# Reviewing a minibinder against a Microbacterium nuclear transport factor 2 family protein

The binder covered a largely hydrophobic, loop-rich surface of this Microbacterium nuclear transport factor 2 family protein, with a few charged side chains alongside. All structures and binding changes here were predicted by computation, not observed experimentally.

Target sequence: MDELTWQDLQEIQELKAQYFYWMDNKKWEALRRVFTDDARFEGFPFEMTGPDDWVDGLRSFFTGVVSQHRGTNPRFRQVADRKVRGIWSMTDHLTWEPDAKVYRGIEIPGMYGLYGYGYYEEEYVRTEAGWRIEFMRLTRVRIDPLVDLKVPTPAYDTPAPTLDWV

Starting binder: KIKFPPDFILWMFRLIRFLAKRHIKKKGLNGDKVLEKLENFEQQFKKTGDEEVAEEALRLLSRVYKHGKSDDDLEEILKN

Predicted complex (target, then binder):
């Protein structure tokens, strides 16, 4: 079994950073390429049979939702040749317009978003195209509603992200 | 139509109760019957797995938020 290198860990961390960036910027085709064709998922609020269904579920769920997902403090362990397990501390911050119909065409009155934290528990495999996610489990420690009045965006413009900076 | 796992739907019921209690407290209302009906929806879901019961609970919450300004309003809302 070849030893896991620092280059391998750097590539896995880049892969996960891409996962967050593509998801938050709704680049669904790029997000799909993060996963192997046989990737498995647990802990997401959608029924699915593979990565295509998972991406389609996210596309539908995040319509009208602004999100920022983060993973921090990763820990890794090689579990077989070319196979690594990782765990990340996870947070997510979702917002929408107060009267958005975000649950099956029904608004959720009195709130404008969600804040949550938990973990990503993942398996990565090295393919000929590079490292890919083969398994992803989302676990939840807490999900809080963002209640009352949504604080308005400041009255000045800020630059939009360029999305191809790197 | 997105299909949610049962644990997520149970979390939705907790959220709906929280939001109902918040409105009732803010308006100084007697929400006992509203909260009881929401609990009955949750028990119905636990027994049958019918996720449309969560939609019914959310629609009740919406009527409470939009129209629930007095105890008389809450009684009218509970008549459907």

The binder made contact through its N-terminal loop and first and third helices. Each step mutated the current lead, initially the starting binder.

## Glutamine in place of Arg22 and Leu58

In the first helix, Arg22 packed against target Val147 and salt-bridged to Asp148; in the third, Leu58 lay against target Tyr103, Ile106 and Ile108. The model estimated that glutamine at both greatly diminished binding. No reliable pose emerged, and either the lost charge or the lost hydrophobic packing could have been responsible.

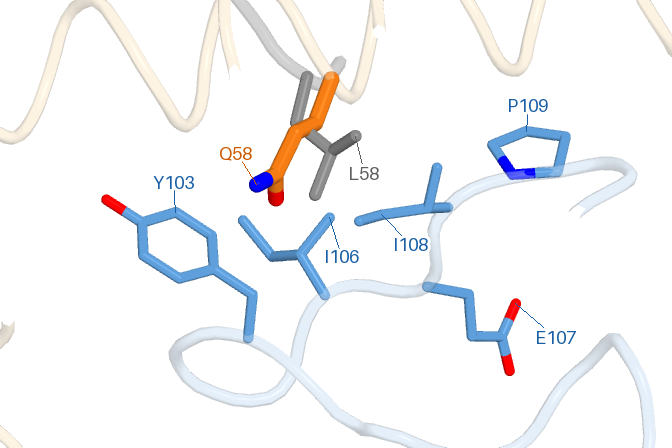
Glutamine (orange) in place of Leu58 (gray), near target Tyr103, Ile106 and Ile108 (blue). In every panel, a dashed line is a polar contact in that particular model; the text goes by what most predictions agree on, which may be fewer bonds.

## Glutamate in place of Leu58

Glutamate alone replaced the leucine in that three-residue patch. The model output was severely impaired binding, with no dependable pose. Burying a carboxylate against hydrophobic side chains was probably too costly.

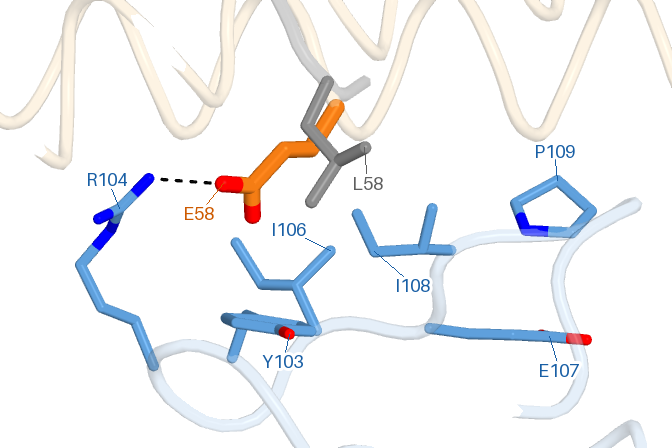
Glutamate in place of Leu58, near target Tyr103, Ile106 and Ile108.

## Proline in place of Phe18, isoleucine in place of Leu58

Phe18 rested on target Pro145, and Leu58 on its usual patch. Against the current lead, this variant was predicted to bind far more weakly. Pro18 made no consistent contact, and Ile58 kept target Tyr103 and Ile106 but missed Ile108. Proline may have disrupted the first helix, though isoleucine's different branching could also have mattered.

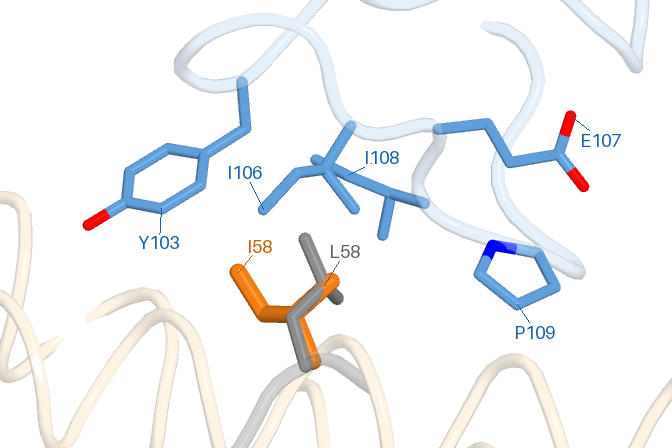
Isoleucine in place of Leu58, near target Tyr103, Ile106 and Ile108.

## Arginine in place of Glu51, methionine in place of Leu58

Glu51, in the third helix, packed and salt-bridged with target Arg104, near Leu58's patch. This pair worsened predicted binding sharply, leaving the pose uncertain. Charge repulsion or a poorer fit by flexible methionine might have contributed.

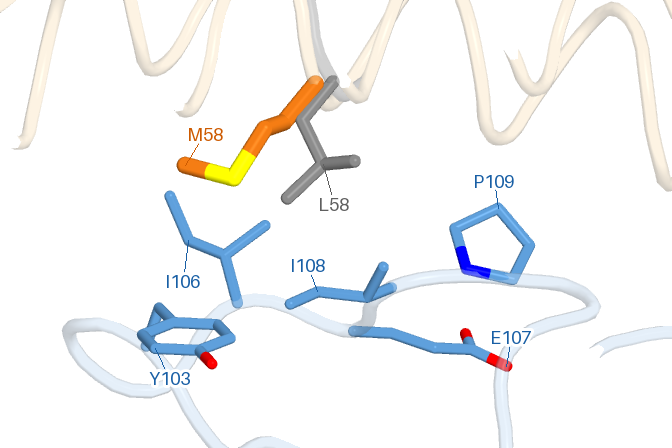
Methionine in place of Leu58, near target Tyr103, Ile106 and Ile108.

## Valine in place of Ile9

Ile9, in the first helix, only grazed target Tyr103. With valine, computed target engagement was comparable to the current lead's, which stayed. Valine grazed the same ring, suggesting that the missing carbon had done little.

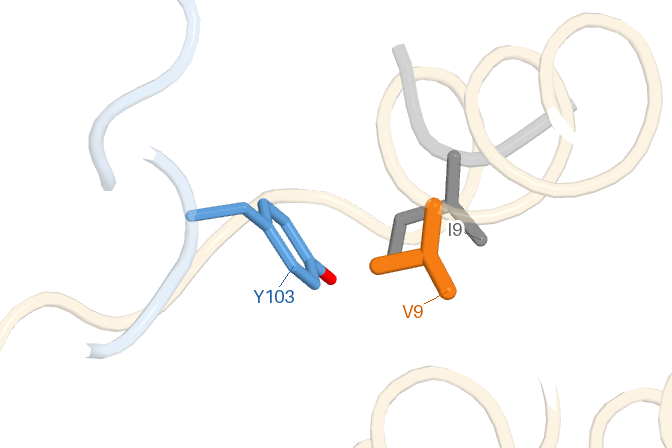
Valine in place of Ile9, beside target Tyr103.

## Tyrosine in place of Leu61

The binder's Leu61, in the third helix, leaned on target Pro109. Introducing tyrosine improved predicted binding, and this variant became the current lead. Tyr61 kept the packing and hydrogen-bonded to Pro109's backbone, plausibly because it offered both a flat ring and a hydroxyl. Binder Ser62 also reached Pro109, while Glu52 and Lys66 gained salt bridges to target Arg104 and Glu107, respectively.

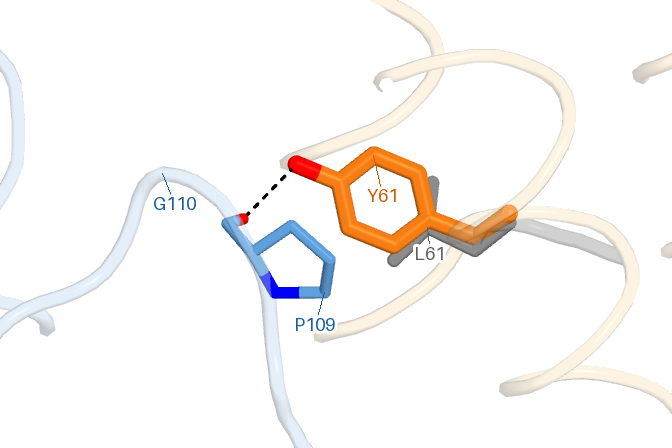
Tyrosine in place of Leu61, beside target Pro109 and Gly110.

## Valine in place of Ala54

Ala54, in the third helix, scarcely reached target Tyr103. The model estimated that valine diminished binding. Val54 packed against Tyr103, but binder Phe4 lost target Phe61 and Arg104, and Glu52 lost its salt bridge. The added bulk may have displaced its neighbours in this setting.

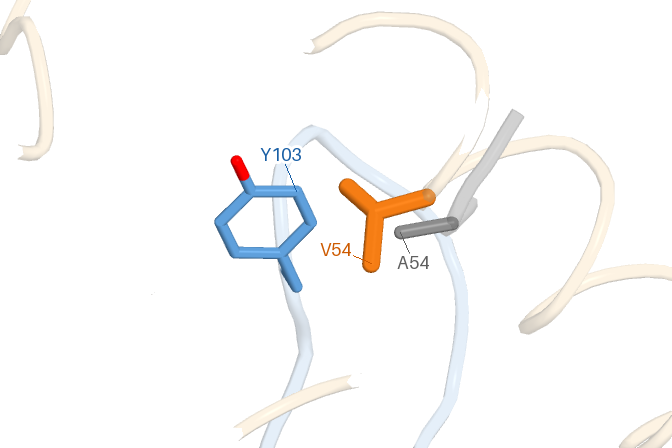
Valine in place of Ala54, beside target Tyr103.

## Histidine in place of Lys66

Lys66, in the third helix, formed a salt bridge with target Glu107. The model output for histidine was essentially unaltered binding, so lysine stayed. His66 packed against Glu107 and hydrogen-bonded to it, perhaps an even trade, while contacts shifted around the binder's N-terminal loop.

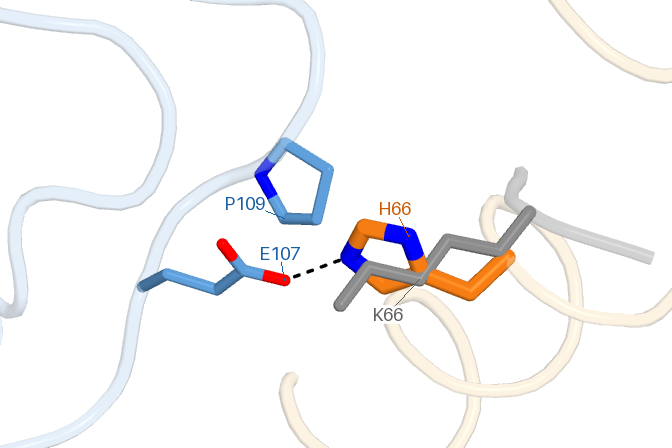
Histidine in place of Lys66, near target Glu107 and Pro109.

## Leucine in place of Met12, tryptophan in place of Glu51

Met12, in the first helix, touched target Tyr103, and Glu51 paired with target Arg104. Versus the current lead, the variant was expected to bind more weakly. Leu12 retained Tyr103, while Trp51 packed on Arg104 without a salt bridge, and binder Ile2 lost its backbone hydrogen bond there. Weaker polar pairing was a possible cause, but neither mutation was tested alone.

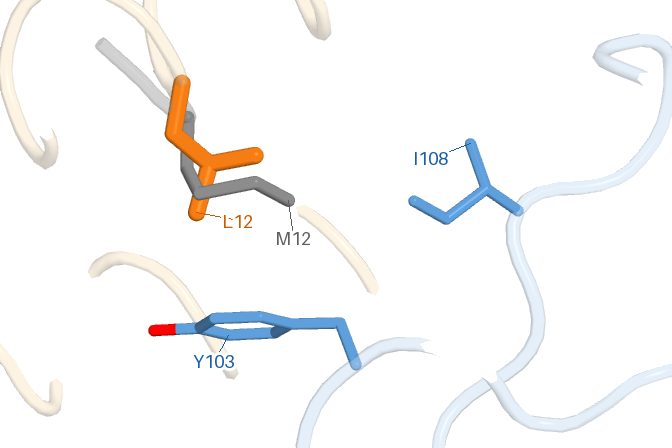
Leucine in place of Met12, near target Tyr103 and Ile108.

## Leucine in place of Phe8, arginine in place of Leu19

Along the first helix, Phe8 packed against target Pro45 and Tyr103, and Leu19 against target Met111. Together, these mutations made predicted binding much worse. Leu8 merely brushed target Ile143; Arg19 left Met111 for target Gly110, Val147 and a salt bridge with Asp148. The new ion pair apparently could not offset the lost hydrophobic contacts.

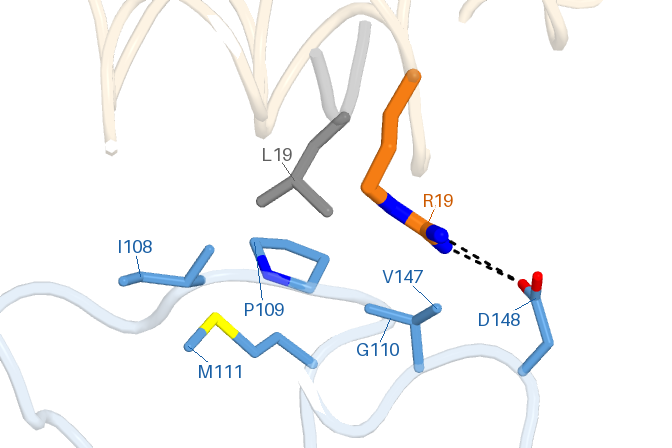
Arginine in place of Leu19, near target Gly110, Met111, Val147 and Asp148.

## Alanine in place of Phe4

Phe4, in the N-terminal loop, touched target Pro45, Phe61, Tyr103 and Arg104. With alanine, modelled engagement stayed about level, and the current lead was kept. Ala4 retained only Pro45, so the ring seemingly contributed less than its contacts implied.

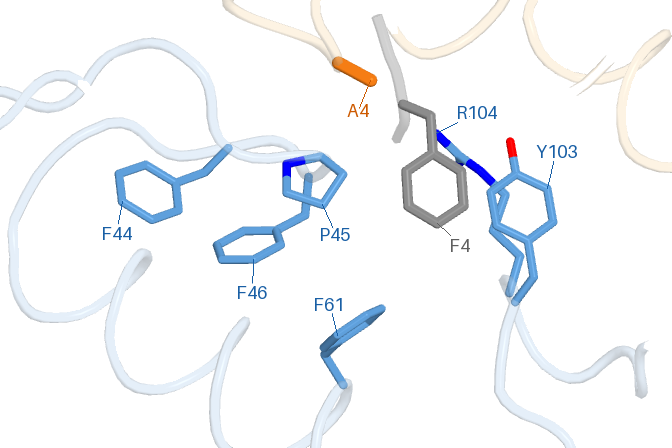
Alanine in place of Phe4, near target Pro45, Phe61, Tyr103 and Arg104.

## Phenylalanine in place of Ile9, aspartate in place of Leu58

Ile9 skimmed target Tyr103, while Leu58 sat against Tyr103, Ile106 and Ile108. Introducing both mutations brought a steep decline in predicted binding and no trustworthy pose. Aspartate probably suffered as glutamate had, although Phe9 could not be excluded as a cause.

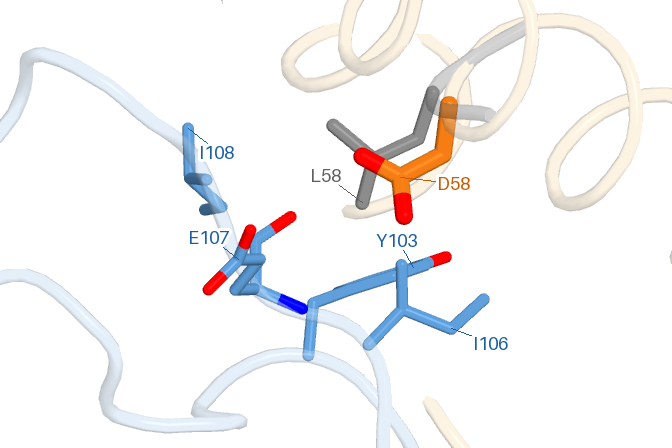
Aspartate in place of Leu58, overlaid on the earlier design's pose, near target Tyr103, Ile106 and Ile108.

## Alanine in place of Ile2, arginine in place of Glu51

Ile2, in the N-terminal loop, packed against target Phe46, Ser60 and Phe61, and its backbone hydrogen-bonded to target Arg104, Glu51's partner. The model estimated that the pair diminished binding. Ala2 kept only the hydrogen bond, and Arg51 paired with target Glu47 instead. Either the lost packing or the charge reversal could have explained the drop.

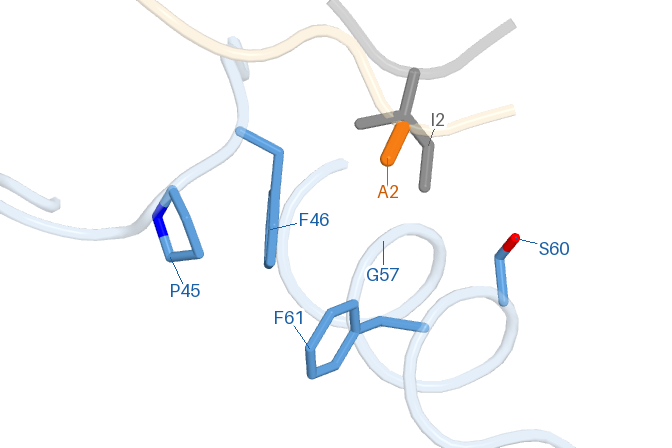
Alanine in place of Ile2, near target Phe46, Ser60 and Phe61.

## Glutamine in place of Lys3, threonine in place of Pro5

In the same loop, Lys3 packed against target Glu47 and shared a backbone hydrogen bond with it; Pro5 touched target Pro45 and Phe46. The model output was improved binding, and both mutations joined the current lead. Gln3 preserved lysine's contacts. Thr5 kept proline's, added Glu47 and formed a backbone hydrogen bond with Pro45, while binder Phe8 reached target Phe61. Threonine's backbone NH, which proline lacks, offered a likely explanation, though neither mutation was isolated.

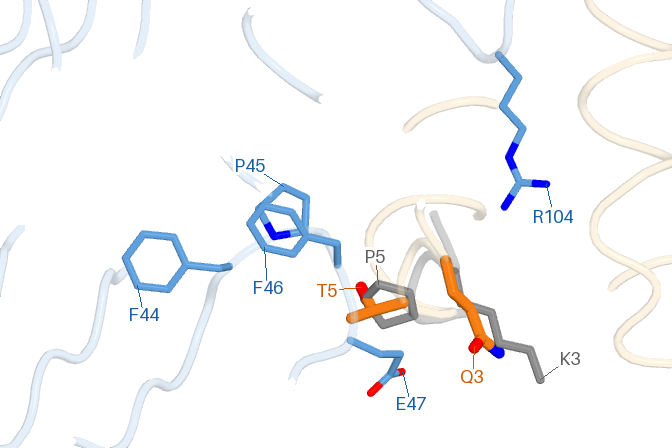
Threonine in place of Pro5 and glutamine in place of Lys3, near target Pro45, Phe46 and Glu47.

## Glutamate in place of Phe4, valine in place of Ala54

Phe4 now contacted target Phe61, Tyr103 and Arg104, while Ala54 hardly touched Tyr103. The variant and the current lead were predicted to bind about equally, so neither mutation was kept. Glu4 hydrogen-bonded to Tyr103 and salt-bridged to Arg104; Val54 packed against both. Those polar bonds, or the room left by the ring, may have offset valine's earlier cost.

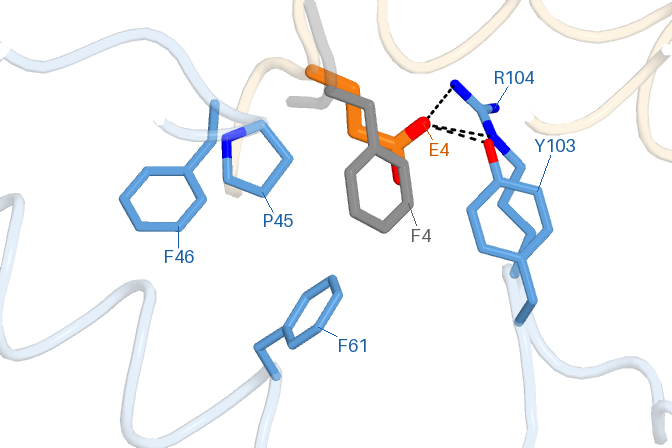
Glutamate in place of Phe4, near target Phe61, Tyr103 and Arg104.

## Histidine in place of Lys66, with Gln3 and Thr5 present

Lys66 still paired with target Glu107. Histidine left predicted binding about the same and was not adopted. A hydrogen bond again replaced the salt bridge, suggesting that either polar link sufficed.

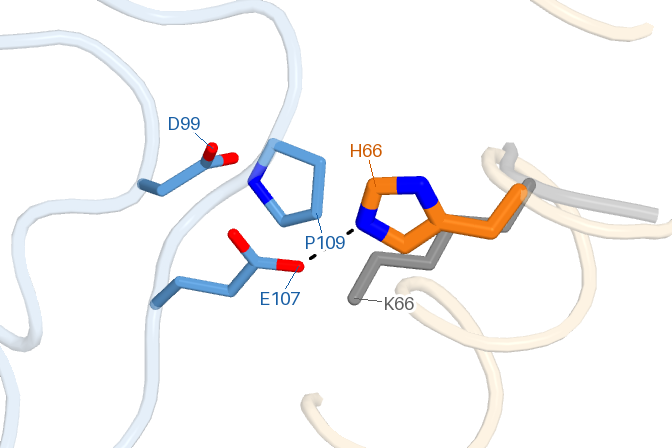
Histidine in place of Lys66, near target Asp99, Glu107 and Pro109.

## Glutamine in place of Ile2

Ile2 now packed against target Phe46, Gly57 and Phe61, with its backbone bonded to Arg104. With glutamine, computed engagement was comparable, and isoleucine stayed. Gln2 kept both rings and Arg104, and hydrogen-bonded to target Ser60 and Gly57's backbone, perhaps compensating for its lower hydrophobicity.

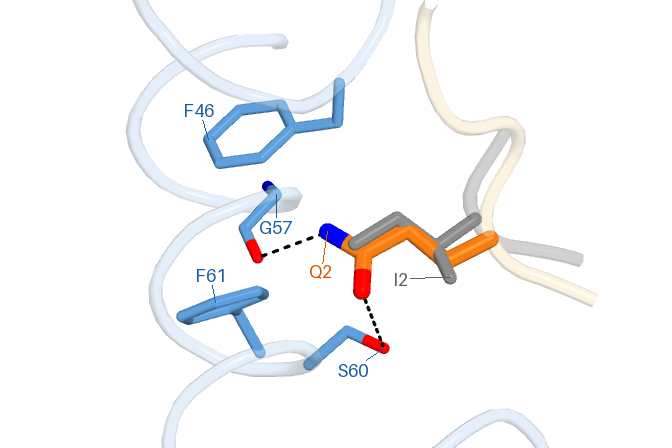
Glutamine in place of Ile2, near target Phe46, Gly57, Ser60 and Phe61.

## Aspartate in place of Phe8

Phe8 nestled among target Pro45, Phe61 and Tyr103. Introducing aspartate caused a large decline in predicted binding. Asp8 retained only Pro45, probably being too short and too polar for this aromatic cluster.

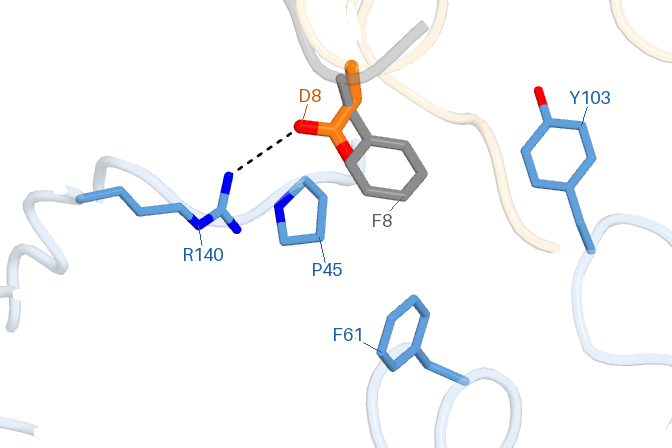
Aspartate in place of Phe8, near target Pro45, Phe61 and Tyr103.

## The final design and the target's preferences

The best design carried glutamine in place of Lys3, threonine in place of Pro5 and tyrosine in place of Leu61. It had a confidently modelled interface and far better predicted binding than the start.

Final binder: KIQFTPDFILWMFRLIRFLAKRHIKKKGLNGDKVLEKLENFEQQFKKTGDEEVAEEALRLYSRVYKHGKSDDDLEEILKN

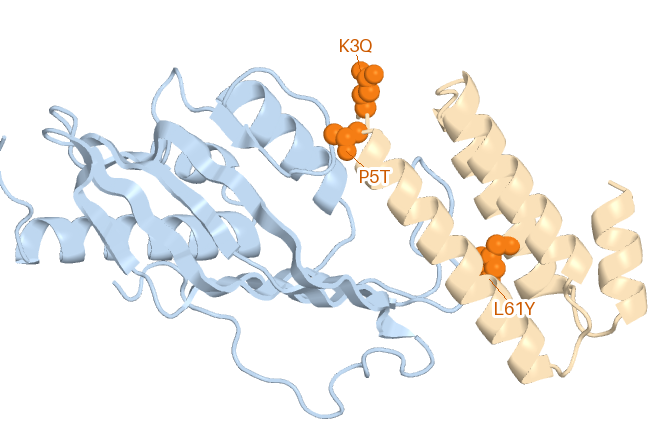
The final complex, with the target pale blue, the binder pale orange and the mutated side chains as orange spheres.

The predictions favored two hydrophobic binder anchors: Phe8 against target Pro45, Phe61 and Tyr103, and Leu58 against target Tyr103, Ile106 and Ile108. A lone acidic mutation at either was very costly, and even isoleucine or methionine at 58 fared badly, albeit alongside other mutations.

Both gains came with hydrogen bonds to the target's backbone: Tyr61 to Pro109, and Thr5, accompanied by Gln3, to Pro45. Paired mutations gave weaker grounds for keeping binder Phe18 and Leu19 hydrophobic, Arg22 positive near target Asp148, and Glu51 negative near target Arg104. Binder Trp11 and Leu15 also packed against the target but went untested.

The model tolerated glutamine at binder position 2, alanine at 4, valine at 9 and histidine at 66. It disfavored valine alone at 54 and, above all, negative charge at the two anchors.